# Side-chain substitutions in a minibinder against an adenine-specific methyltransferase

Target, an adenine-specific methyltransferase (possibly a single domain): MKQALIKGTKSDEWYTPIETVKTMLDVFPPKAGDKILLPFDTDKSNFAKVITREYDPLAIYGINDFLTKNYEFDYLITNPPYSNKDEIIARCIETGRPCVLVLPIDTLGGYKGINYLVRRI

Starting binder, 80 residues: MESRAERVARAIRRTAARLLAAARERDRRRGRRERARVTAYLVHFQRADDGSLWIHLWLWREDGVRDPVRLVLPVDDDDD

Predicted structure:
Amino acid sequence: MKQALIKGTKSDEWYTPIETVKTMLDVFPPKAGDKILLPFDTDKSNFAKVITREYDPLAIYGINDFLTKNYEFDYLITNPPYSNKDEIIARCIETGRPCVLVLPIDTLGGYKGINYLVRRI
Amino acid sequence: MESRAERVARAIRRTAARLLAAARERDRRRGRRERARVTAYLVHFQRADDGSLWIHLWLWREDGVRDPVRLVLPVDDDDD
């Protein structure tokens, strides 16, 4: 792995390293024929490059208003913008479709607020 | 007013923070592989056939993915 997870650069959201993308897809692969949404990427991103080559599926790109517009897709994968993380996660949950996100740990608040999730498992 | 999905999103981050703290404690006790620090976490959502939302969390270290955690949360939070 070419150090994608340890770069710490604030601009990695533009260019997620190829090996990071491949790892995400290996852990939670899309199904054959899935229409794959890349809500915060362009056709030049490493997500776009890997997906169009390896998964033969239709990829939908866009710096679109994913938070406010509905898109038809089967699978979403992203390294989302830092600043709307909770809204993006919430939006993914609302779609009801498989979504895979990678998120930096430097945005985690203190870990002392875990009891709500424990009660709901 | 915070939505149900936003409450779940916050709970996911809090769970990731707890897992991070536990992983750091294990790393400290081992005293080795300090270079394999956790730098990110992976979240995967999948709706099961019964309507429940499956959430998988993985702590992601500099050298790879480790320590998956599976959570099963209903789409409708009972605290609503």

The site centers on the target strand running from Cys99 to Pro104. The binder's first strand pairs with it through backbone hydrogen bonds, and its helix lies against target Asp86, Ile89, Ile93 and Leu108. On the other side, the binder's sheet covers target Met24, Val27 and Phe28.

All structures and binding outcomes here come from computation, not experiment. Each mutant is built from and compared with the reference, the best binder so far.

## 1. F45L

The F45L mutant is predicted to bind more strongly than the starting design and becomes the reference. Binder Leu45, on the first strand, keeps the backbone hydrogen bond to target Cys99 and the packing against Cys92 and Ile93, but gives up Ile89 and Leu101. Binder Ala9 gains target Ala90. A smaller aliphatic group may let the helix settle better over this hydrophobic patch.

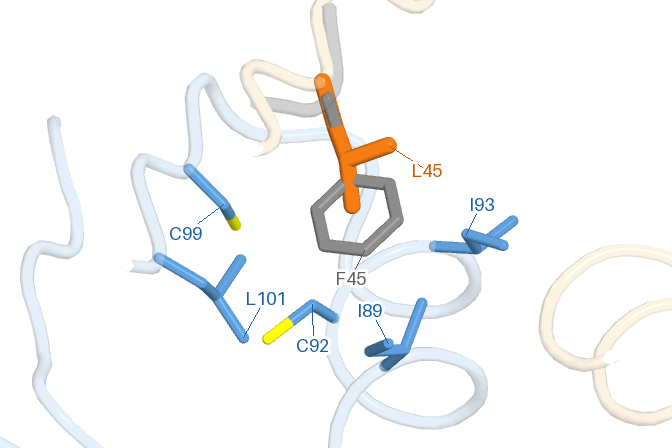
F45L near target Ile89, Cys92, Ile93, Cys99 and Leu101, with the old side chain gray, the new one orange and target residues blue. Throughout, dashed lines are the polar contacts of just the one model drawn; some don't hold up in repeat predictions, and the text doesn't count them.

## 2. S3Q

With S3Q, predicted affinity is greatly diminished. Binder Ser3, in the N-terminal loop, grazes target Glu94, whereas glutamine has no lasting contact, and binder Ala9 loses target Asp86 and Ala90. Serine often caps helices, so the start of the helix may be disturbed.

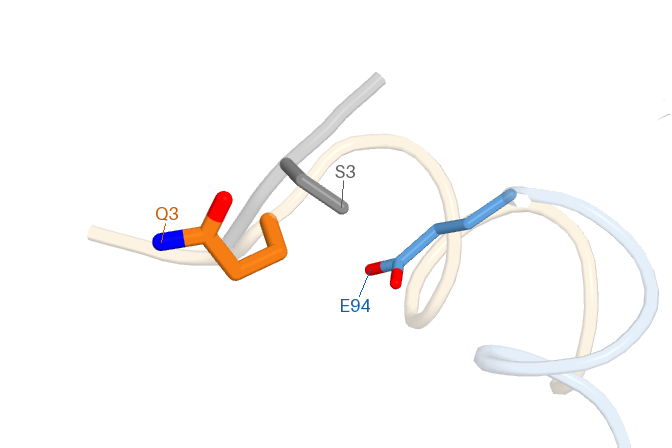
S3Q beside target Glu94.

## 3. R61L

R61L sends predicted affinity down. Neither side chain at this second-strand position holds a contact with the target. Binder Val38 and Trp60 gain target Ile105 and Ala4, respectively, so the contacts do not explain the decline.

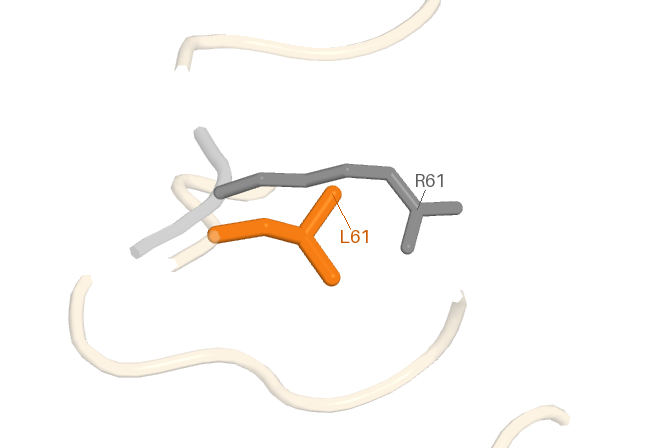
R61L, with no target residue close enough to draw.

## 4. V43T and R61F

The V43T/R61F mutant is predicted to be a far weaker binder, and no reliable complex is obtained. In the reference, binder Val43 forms a backbone hydrogen bond with target Leu101, while Arg61 lies off the interface. A polar group on the pairing strand or the loss of arginine could be responsible.

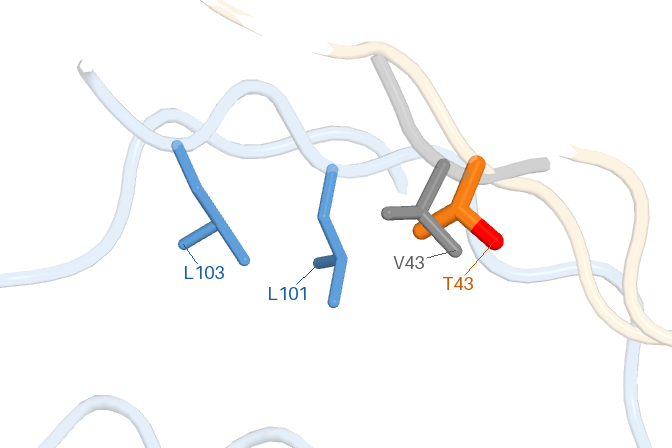
V43T near target Leu101 and Leu103.

## 5. A40H and H44A

With A40H and H44A, predicted affinity improves, and this mutant becomes the reference. On the first strand, binder Ala40 touches target Ile6, whereas His40 lies against Val102, Leu103 and Pro104. Binder Ala44 keeps target Phe28 but loses Val100, and binder Gln46 now also reaches Phe28. The new ring may fill space along the target strand while alanine relieves crowding, but their effects cannot be separated.

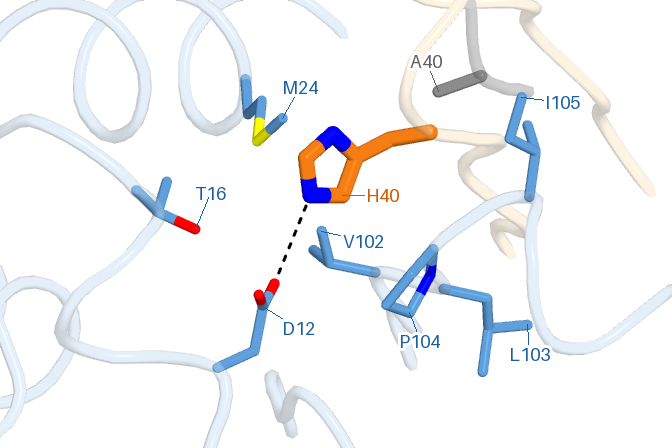
A40H among target residues including Val102, Leu103, Pro104 and Ile105.

## 6. A11E

A11E leaves predicted affinity flat. Neither alanine nor glutamate at this helix position steadily engages the target, which probably explains why the charge is tolerated.

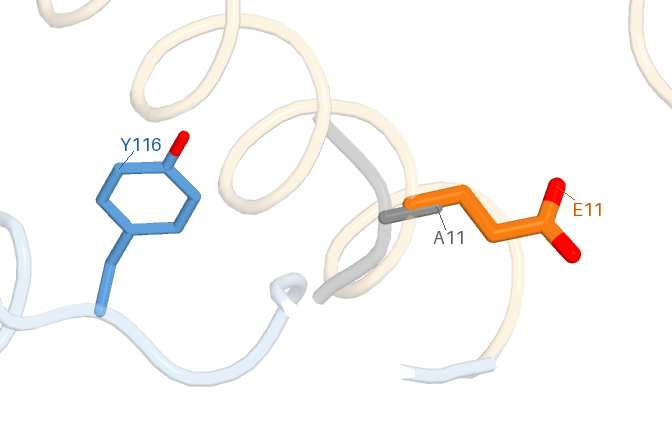
A11E near target Tyr116.

## 7. R24L

The R24L mutant is predicted to be neither stronger nor weaker than the reference. On the binder helix, Arg24 brushes target Ile105, while leucine rests on Ile121. Binder Ala5 and Ala9 lose target Glu94 and Ala90, so gains at one end of the helix may be offset at the other.

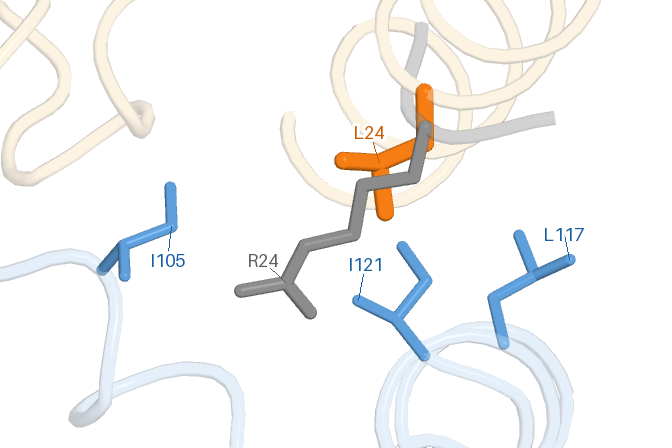
R24L near target Ile105, Leu117 and Ile121.

## 8. E6I and R14L

With E6I and R14L, predicted affinity is retained. Binder Ile6 keeps target Ala90 and adds Glu87. Further along the helix, Leu14 meets target Ile114, where arginine only skims Tyr111 and Lys112. Binder Tyr41 loses target Ile105, and the added hydrophobic surface brings no net benefit.

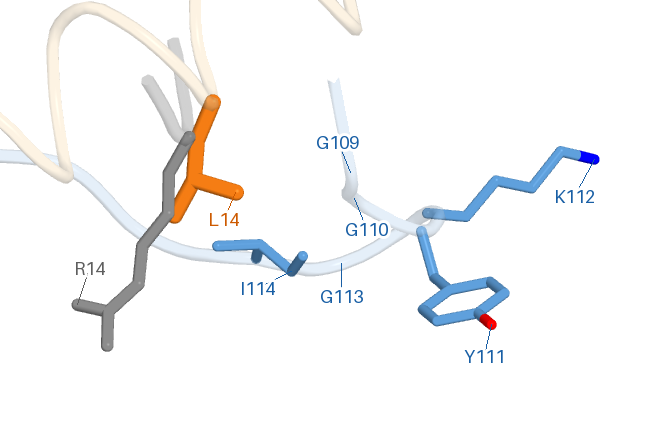
R14L beside the target loop from Gly109 to Ile114.

## 9. V43S and L45Y

V43S with L45Y lowers predicted affinity. Both strand positions keep their backbone hydrogen bonds, but binder Tyr45 trades target Cys92 and Ile93 for Ile89, and binder Ala5 also loses Ile93. Tyrosine may be too bulky and polar for this patch, and serine favors strands less than valine does. Either could contribute.

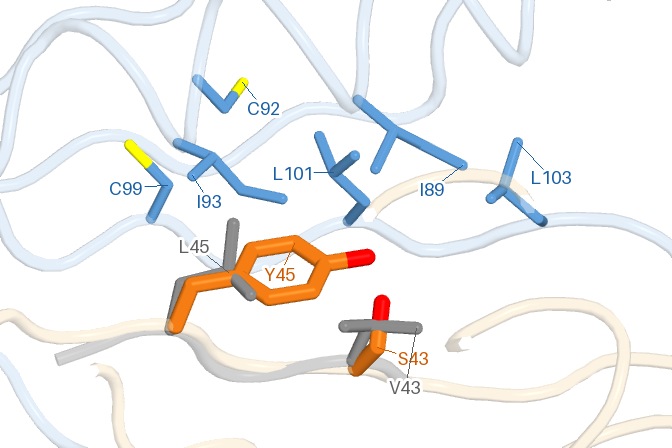
L45Y and V43S near target Cys92, Ile93, Cys99, Leu101 and Leu103.

## 10. H40Y

The H40Y mutant is predicted to be the weaker binder. Binder Tyr40 keeps target Val102 and Pro104 but loses Leu103, and the binder shifts position. Its Leu45 and Trp60 separate from target Ile93 and Met24, respectively, suggesting that the larger ring displaces the sheet.

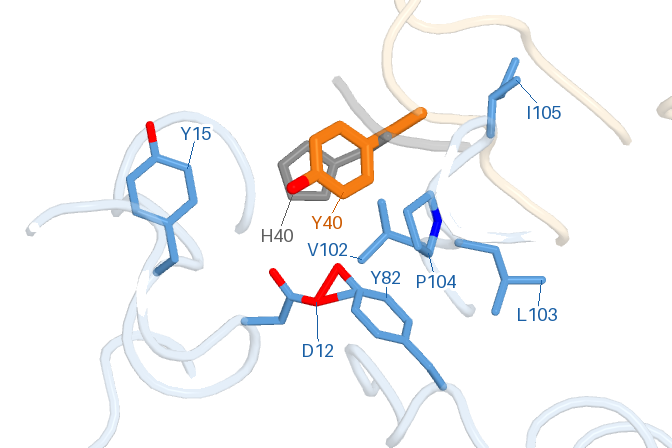
H40Y near target Tyr82, Val102, Leu103 and Pro104.

## 11. A11M and R18E

With A11M and R18E, predicted affinity holds. Neither helix position has a persistent target contact before or after, so the added bulk and reversed charge probably fall outside the interface.

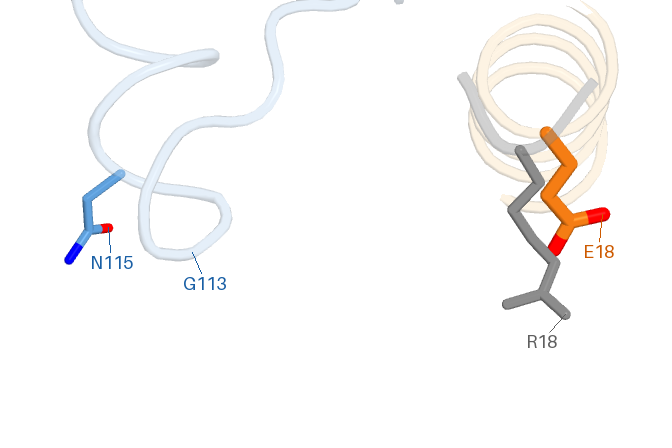
R18E near target Gly113 and Asn115.

## 12. V72L

Predicted affinity is level for V72L. This third-strand position has no stable target contact with either side chain, and the interface is unchanged.

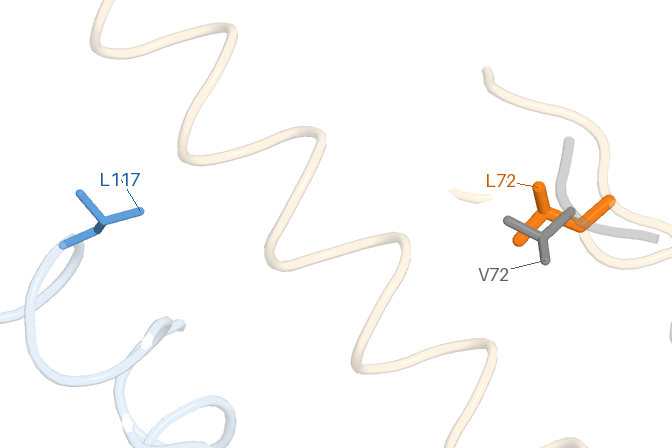
V72L near target Leu117.

## 13. A11V

The A11V mutant is predicted to bind about as well as the reference. Like glutamate and methionine here, valine finds no regular partner on the target. Binder Ala5, Ala9 and Arg13 lose some packing, at no evident cost.

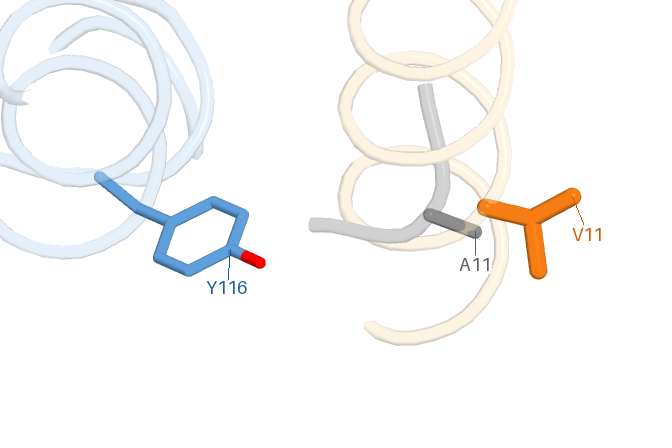
A11V near target Tyr116.

## 14. R14A

With R14A, predicted affinity improves, and the mutant becomes the reference. Binder Arg14 only skims target Tyr111 and Lys112, whereas alanine sits against Tyr111 and Gly113. Binder Leu42 also gains target Val27 and Val100. A small, helix-favoring residue may let the loop nestle closer, consistent with the lack of gain from the mutant carrying the bulkier leucine.

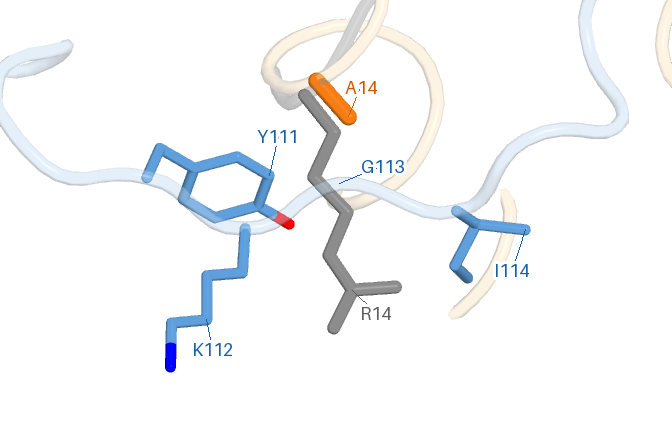
R14A beside target Tyr111, Lys112, Gly113 and Ile114.

## 15. L42F

L42F brings predicted affinity down. Binder Leu42, on the pairing strand, sits among target Met24, Val27, Val100 and Val102, while phenylalanine keeps only Met24. Binder Trp60 also loses target Val27. The rigid ring appears to fit this hydrophobic pocket poorly.

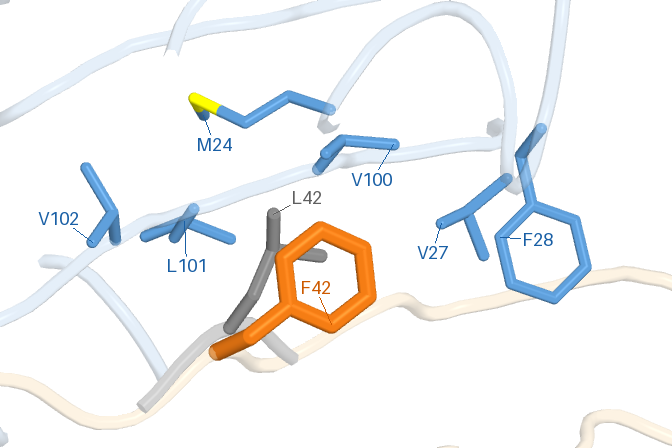
L42F among target Met24, Val27, Phe28, Val100 and Val102.

## 16. R13K

The R13K mutant is predicted to be neither stronger nor weaker. On the binder helix, lysine preserves the salt bridge to target Asp86. It drops the Ile89 contact and the hydrogen bond to the Thr107 backbone, but picks up Leu108 and Tyr111. The shared positive charge probably accounts for the tolerance.

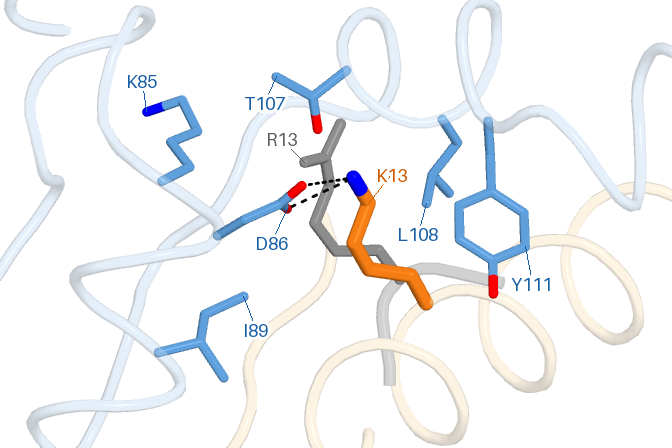
R13K near target Asp86, Ile89, Thr107, Leu108 and Tyr111.

## 17. R13K and L42I

With R13K and L42I, predicted affinity is diminished. Binder Lys13 keeps both the salt bridge to target Asp86 and the hydrogen bond to Thr107. Binder Ile42, however, loses target Met24 and Val27 and only brushes Val100, Leu101 and Val102. Since R13K alone is neutral, isoleucine is the likely cause, perhaps because branching near the backbone keeps it from filling the pocket.

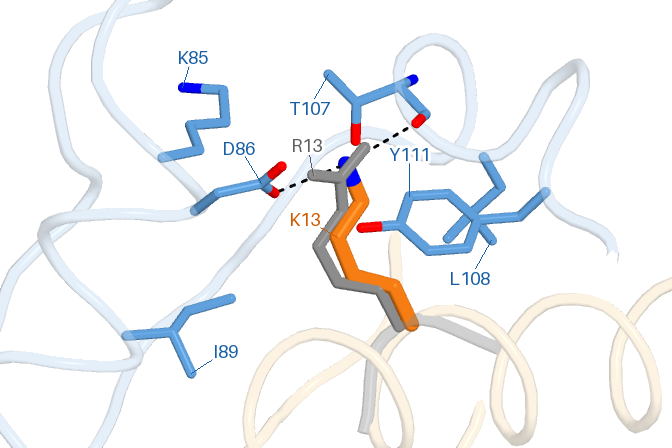
R13K near target Asp86, Thr107, Leu108 and Tyr111.

## 18. G64H

Predicted affinity falls with G64H. This binder loop position has no steady target contact either way, yet binder Glu6, Arg13 and Arg47 lose target Ala90, Ile89 and Gly96, respectively. The turn may need glycine's flexibility, though the contacts do not establish a cause.

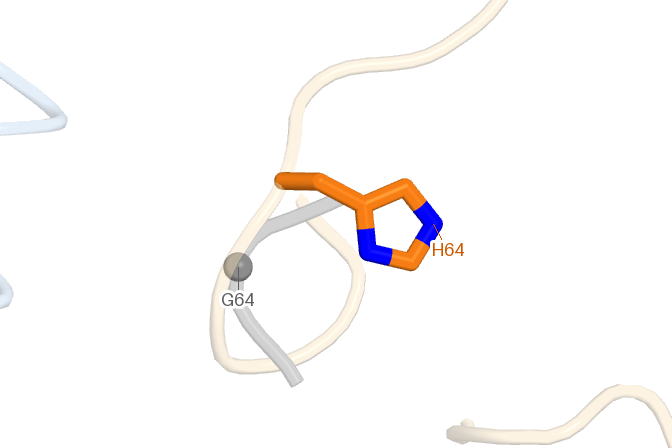
G64H, with the old binder laid onto the new pose and no target residue close enough to draw.

## Final design

The best design is mutant 14, which carries R14A, A40H, H44A and F45L. It is predicted to bind far more strongly than the starting design, with a confidently modelled interface.

Final sequence: MESRAERVARAIRATAARLLAAARERDRRRGRRERARVTHYLVALQRADDGSLWIHLWLWREDGVRDPVRLVLPVDDDDD

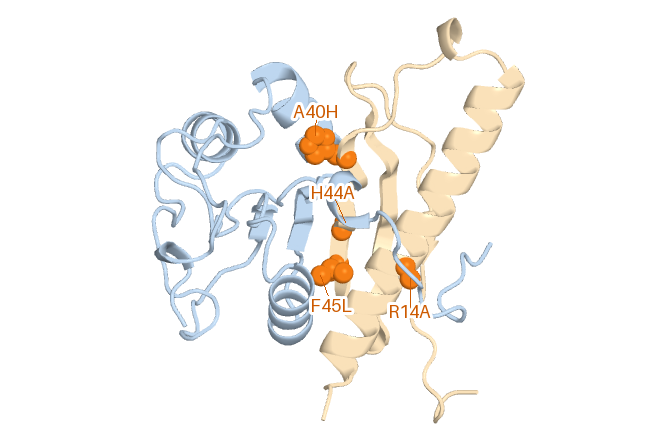
The final complex, with the target pale blue, the binder pale orange and side chains that differ from the start as orange spheres.

## What the target favors

The predictions favor a binder strand whose positions 39, 41, 43 and 45 pair with the backbone of target Ile105, Leu103, Leu101 and Cys99. Leucine suits position 42, between target Met24, Val27, Val100 and Val102, and position 45, against Cys92 and Ile93. His40 by target Pro104 and Ala44 by Phe28 are favored as a pair. Binder Tyr41 and Trp60 supply aromatic packing on target Leu108 and Met24, respectively, though neither is varied.

On the helix, the predictions favor alanine at position 14, against the target's Tyr111 loop, and accept arginine or lysine at 13, opposite Asp86. Binder positions 11, 18, 24 and 72 tolerate the changes tried, without gain.

The predictions disfavor aromatic rings at binder positions 42 and 45, isoleucine at 42 and tyrosine at 40. Polar residues at 43 are suspect, although tested only alongside other substitutions. Binder Ser3, Arg61 and Gly64 are best kept, since replacing them lowers predicted affinity even though they have little or no contact with the target.